# Reading a nanobody interface with a DUF488 family protein

The starting design was a 119-residue nanobody (VHH) directed at a DUF488 family protein from Pseudomonadota, or possibly one domain of it. All structures and binding outcomes here were model predictions, and experiments might tell a different story.

Target sequence: MPREPLIGTFRIGDPGRESDGLRIAATRRPPRGVAKERWTKDGWFDVWLPVIAPSTELLAAHRRLLGEDATWRRFARAYRAEMEKLEPRQTIAFLAHLGQRMRISVGCYCEDEAHCHRSLLRRAIEQRIPGA

Starting nanobody: QVQLVESGGGLVQAGGSLRLSCGASGTTLLVDEFGWYRQASGKQRELVASITSGRITYYADSVKGRFTISRDNAKNTVYLQMNSLKPEDTAVYYCKASIKVGRLYFFYWGQGTQVTVSS

Numbering is sequential along each chain, with no antibody scheme applied. The nanobody engaged mainly through CDR3, where Y105 and F107 made backbone hydrogen bonds to target R103 and R101, and L104, F106 and F107 gathered around target M102. Binder K100 and R103 formed salt bridges with target E18 and D46, respectively. Outside CDR3, framework L47 and CDR2 Y58 lay against target R3.

Mutations always refer to the binder. Each candidate was made from, and compared with, the best design so far, called the parent.

## 1. T57G + Y58F + R103G + F107L

This candidate was a far poorer predicted binder than the starting design. It had no reliable pose, so only the parent's contacts could guide interpretation. Glycine removed the charge that binder R103 offered target D46, and leucine replaced the ring lying along target R101, M102 and R103. Either loss could have mattered, as could the two CDR2 mutations.

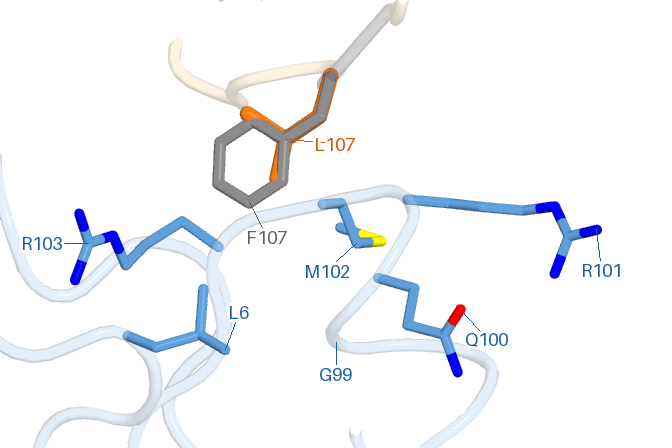
F107L overlaid on the parent's pose near target L6 and G99 to R103, with the old side chain gray, the new one orange and target residues blue. In every panel, a dashed line is a polar contact in that particular model; a bond that most other predictions lack is treated as absent in the text.

## 2. K96Q + L104I + Y105G

Computed binding went down sharply with these CDR3 mutations, and no placement was dependable. K96 had only grazed target L6, whereas L104 had nestled against target L22 and M102. Glycine at 105 could still form backbone hydrogen bonds in principle, but it removed the ring beside target E18 and probably loosened the loop.

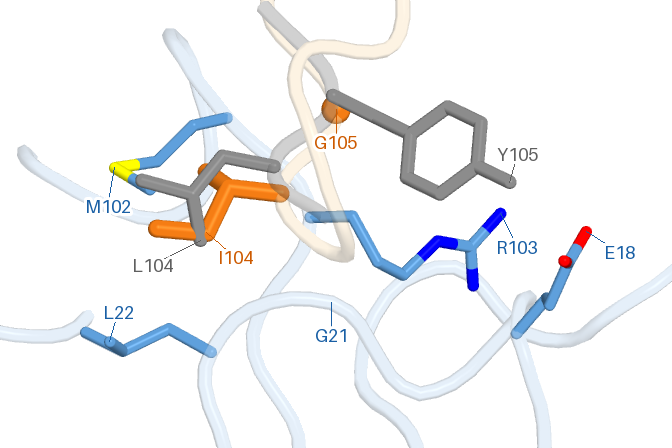
Y105G and L104I overlaid on the parent's pose near target E18, L22, M102 and R103.

## 3. D32N + F107Y

This pair was predicted to bind better and became the parent. Y107 kept the backbone hydrogen bond to target R101 and the packing along target R101, M102 and R103. Tyrosine preserved the ring while adding a hydroxyl, a reasonable match for a partly polar surface. Position 32 in CDR1 made no lasting contact before or after, so the contacts did not reveal which mutation helped.

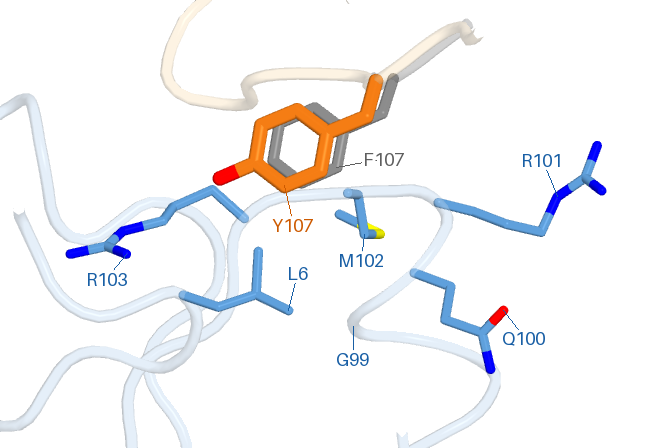
F107Y beside target L6 and G99 to R103.

## 4. K100E + L104V + Y107W

The candidate scored far below its parent in predicted binding, and its position on the target was uncertain. Glutamate at 100 replaced a salt bridge to target E18 with likely repulsion. Valine shortened the side chain reaching target L22 and M102, while tryptophan may have been too bulky beside target R101 to R103.

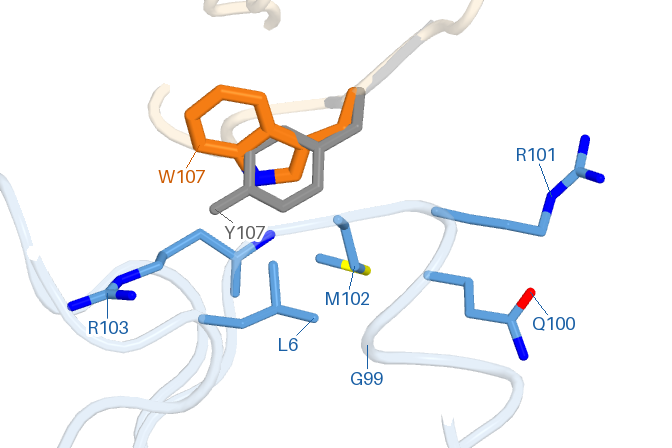
Y107W overlaid on the parent's pose near target L6 and G99 to R103.

## 5. L104K + Y105G + F106T

These mutations were expected to give a much weaker binder. No credible pose emerged. L104 and F106 had both covered target M102, and their replacements were charged or polar. Glycine also removed the ring of Y105, which in this parent touched target E18 and R103. Losing so much nonpolar surface plausibly undermined the loop's fit.

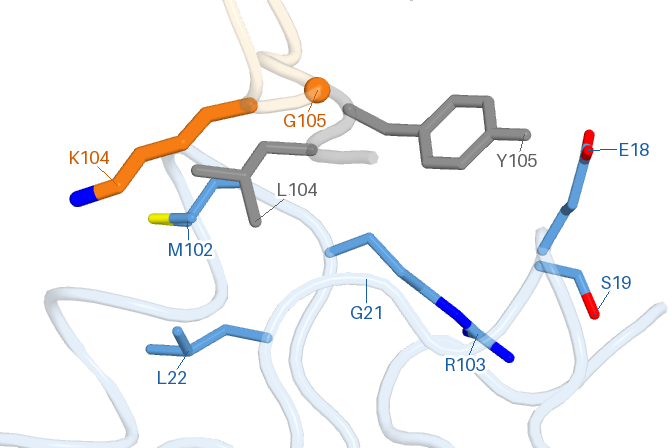
Y105G and L104K overlaid on the parent's pose near target E18, L22, M102 and R103.

## 6. K100Y + F106P

This combination was predicted to bind far worse and could not be placed with confidence. Tyrosine gave up the salt bridge to target E18. Proline removed the ring against target M102 and restricted the backbone between two hydrogen-bonding residues. The result applied to this pair in this parent, without establishing that either mutation was harmful alone.

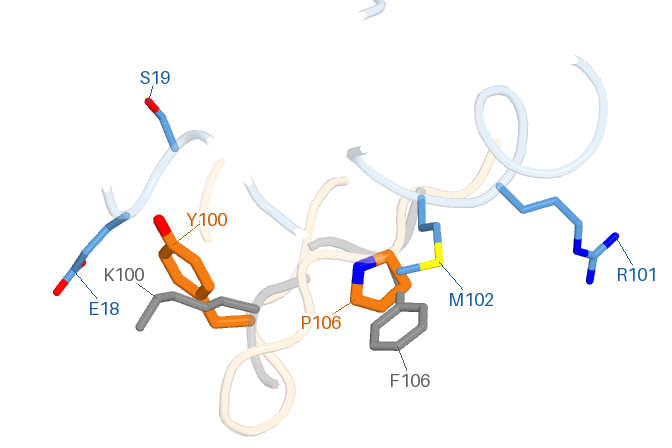
K100Y and F106P overlaid on the parent's pose near target E18, S19, R101 and M102.

## 7. K100E + L104W + Y105E + F106E

Computed binding fell steeply here, leaving no trustworthy pose. Glutamates at 100 and 105 put negative charge where the parent met target E18, and the one at 106 replaced a nonpolar contact with target M102. Repulsion and the cost of burying charge were likely problems, and tryptophan may also have crowded target L22.

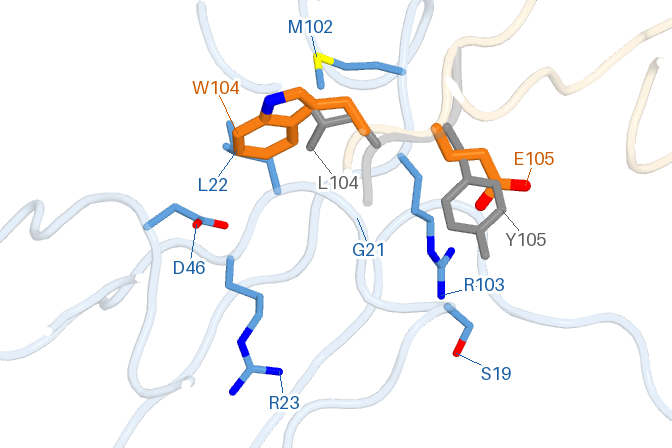
Y105E and L104W overlaid on the parent's pose near target S19, L22, D46, M102 and R103.

## 8. L30R + S98A + Y105M + F106P

This candidate was a better predicted binder, and all its mutations were carried forward. M105 retained the backbone hydrogen bond and packing with target R103 but gave up tyrosine's contacts with target E18. P106 only skimmed target R101 and M102, and positions 30 and 98 had no steady contact before or after.

Elsewhere, binder K100 lost its salt bridge to target E18, while binder Y58 reached target P2 and binder R103 settled against target T40. Proline had also appeared in candidate 6, so its effect may have depended on its neighbours. Perhaps it shaped the loop favorably beside a flexible methionine, although no mutation was isolated.

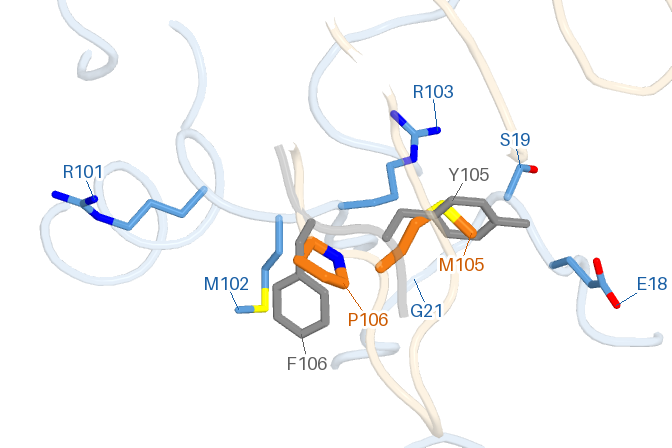
Y105M and F106P beside target E18, S19 and R101 to R103.

## 9. G54K + T57V + K100Y

Computed binding went up, making this the new parent. Y100 rested against target E18, which the lysine had by then only brushed. Binder M105 gained contact with target S19, and L104 lost contact with target M102. In CDR2, K54 made no steady contact and V57, like the threonine, hardly reached target M1.

Unlike in candidate 6, K100Y had no salt bridge left to sacrifice, which may explain the different result, though the CDR2 mutations could have contributed.

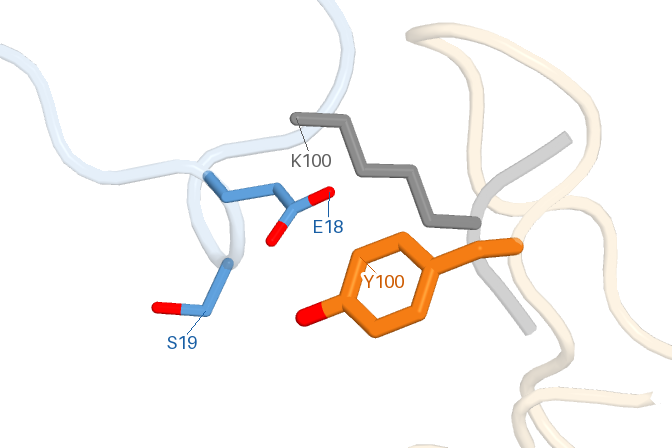
K100Y beside target E18 and S19.

## 10. V57I + Y58F + R103F

This set was expected to be a much weaker binder, and its pose was unresolved. Binder R103 had lain against target T40 and paired with target D46, a charge interaction that phenylalanine could not supply. That seemed a larger loss than the modest change at peripheral position 57, though Y58F also removed a hydroxyl from the ring against target R3.

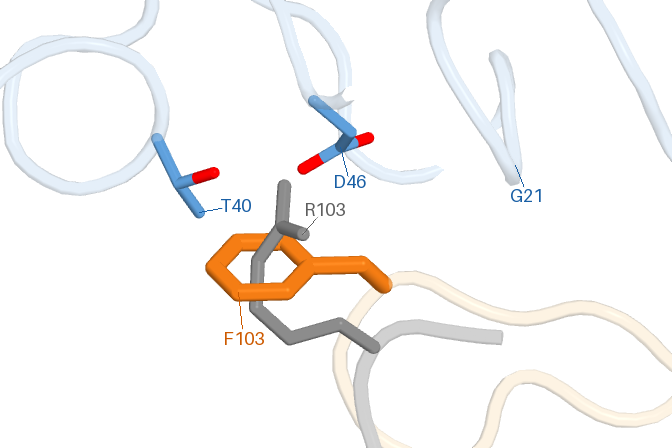
R103F overlaid on the parent's pose near target G21, T40 and D46.

## 11. R103K + M105R + Y107F

Predicted binding was far worse with these mutations, and no convincing complex formed. Lysine kept the charge facing target D46 but lacked arginine's reach and flat hydrogen-bonding group. M105R placed positive charge beside target R103, inviting repulsion. In this parent, Y107 also touched target L6 and Q100 and hydrogen-bonded to the backbone of target R103, a bond that losing the hydroxyl may have broken.

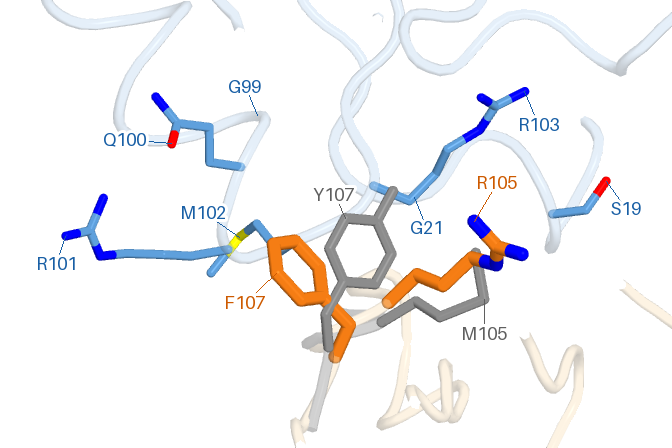
Y107F and M105R overlaid on the parent's pose near target S19, G21 and G99 to R103.

## 12. Y100A + M105Y + Y107Q

The candidate was a far poorer predicted binder, with no well-defined placement. Alanine removed the ring against target E18, and glutamine could not reproduce the broad aromatic face of Y107. Tyrosine at 105 had served in earlier parents, so it was not inherently unsuitable, although it might have fitted less well beside P106.

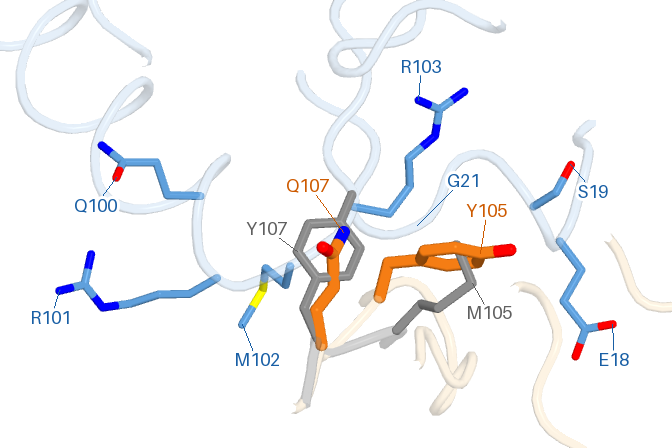
Y107Q and M105Y overlaid on the parent's pose near target E18, S19 and Q100 to R103.

## 13. Y100W + L104G + Y107R

Computed binding dropped far below the parent's, and the pose became unreliable. Arginine at 107 brought positive charge toward target R101 and R103, a likely mismatch. Glycine removed the side chain covering target L22, and tryptophan enlarged the ring at target E18, with effects that could not be separated.

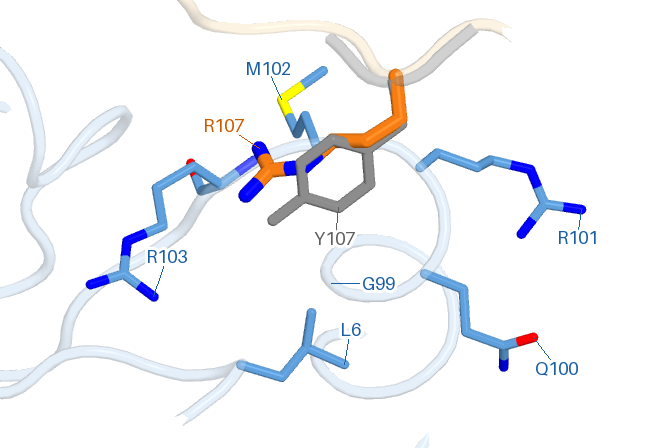
Y107R overlaid on the parent's pose near target L6 and G99 to R103.

## 14. Y100H + L104D

This pair was predicted to bind much worse and lacked a dependable pose. Aspartate put a charge against nonpolar target L22, while histidine offered target E18 a smaller ring. Every replacement of L104, polar or nonpolar, had accompanied a large predicted loss. That suggested a need for leucine's particular shape, although it was never mutated alone.

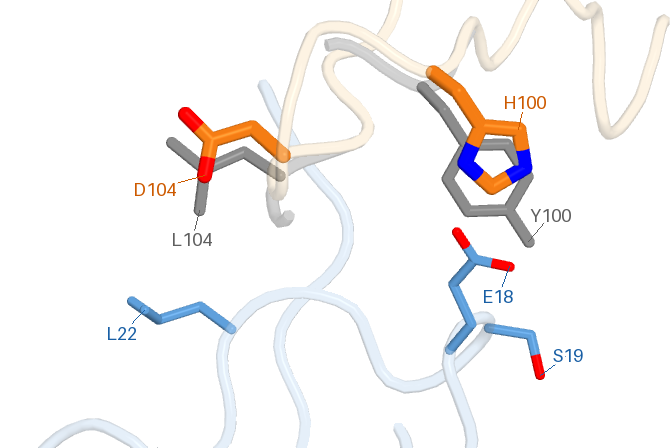
L104D and Y100H overlaid on the parent's pose near target E18, S19 and L22.

## 15. R30F + V57S + Y100F + Y107D

These mutations gave a far weaker expected binder that could not be positioned reliably. Binder R30, initially without a partner, formed a salt bridge with target E18 in this parent. R30F removed it, while Y100F took the hydroxyl from the ring touching that same glutamate. Aspartate at 107 sacrificed extensive packing, probably a greater loss than shrinking V57 near target M1.

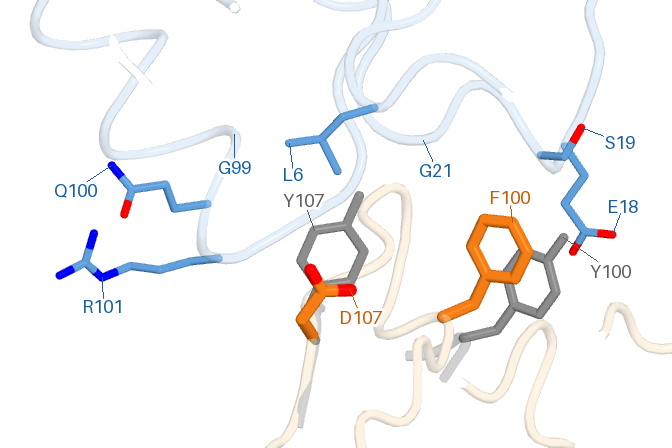
Y107D and Y100F overlaid on the parent's pose near target L6, E18, S19 and G99 to R101.

## 16. R103S + Y107D

In predicted binding, this candidate scored far below the parent, and it had no reliable pose. Serine abandoned the salt bridge with target D46. Aspartate at 107 might have seemed a good match for target R101 and R103, but any attraction apparently failed to offset the combined loss of the ring and the bridge.

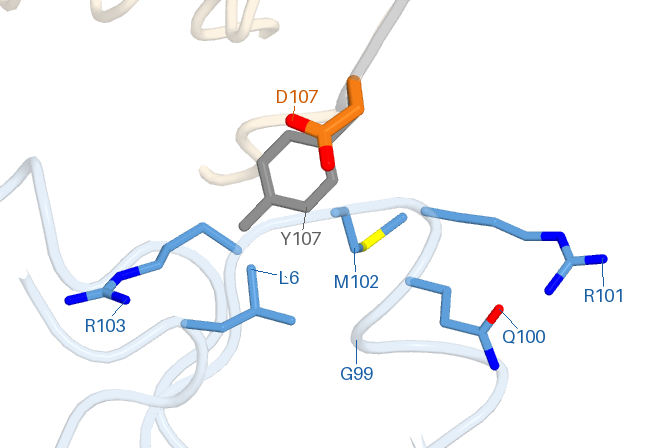
Y107D overlaid on the parent's pose near target L6 and G99 to R103.

## The resulting design

Candidate 9 was the best overall, with a confidently modelled interface and far better predicted binding than the start. It carried L30R + D32N + G54K + T57V + S98A + K100Y + Y105M + F106P + F107Y.

Final nanobody: QVQLVESGGGLVQAGGSLRLSCGASGTTLRVNEFGWYRQASGKQRELVASITSKRIVYYADSVKGRFTISRDNAKNTVYLQMNSLKPEDTAVYYCKAAIYVGRLMPYYWGQGTQVTVSS

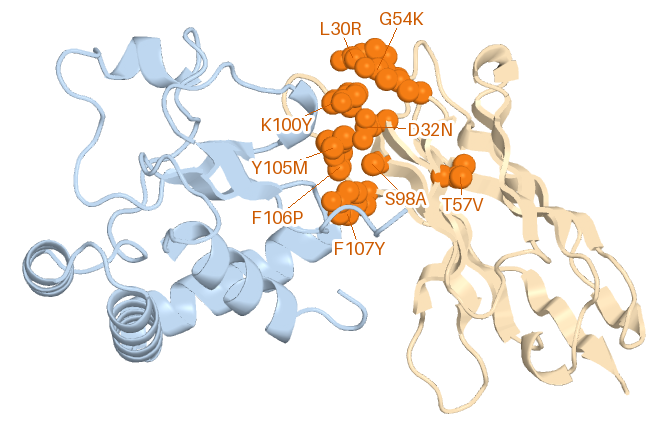
The whole final complex, with the target pale blue, the binder pale orange and side chains that differ from the start as orange spheres.

## What the predictions favored

The predictions favored a CDR3 held to target R101 and R103 by backbone hydrogen bonds from binder positions 107 and 105. Tyrosine suited 107, spreading across target L6 and Q100 to R103. Position 105 accepted a sizeable uncharged side chain, with methionine beside P106 in the best design, and leucine at 104 covered target L22.

At the acidic sites, the favored arrangement paired binder R103 with target D46 and binder R30 with target E18, which also supported the ring of binder Y100. Binder L47 and Y58 remained against target R3.

The patterns to avoid were replacing binder R103 or L104, removing the tyrosine at 107, placing glycine or charge at 105, and facing target E18 with another acid. Because mutations always came in groups, these preferences were inferences, and K100Y and F106P showed that the same mutation could appear in both better and poorer predicted binders.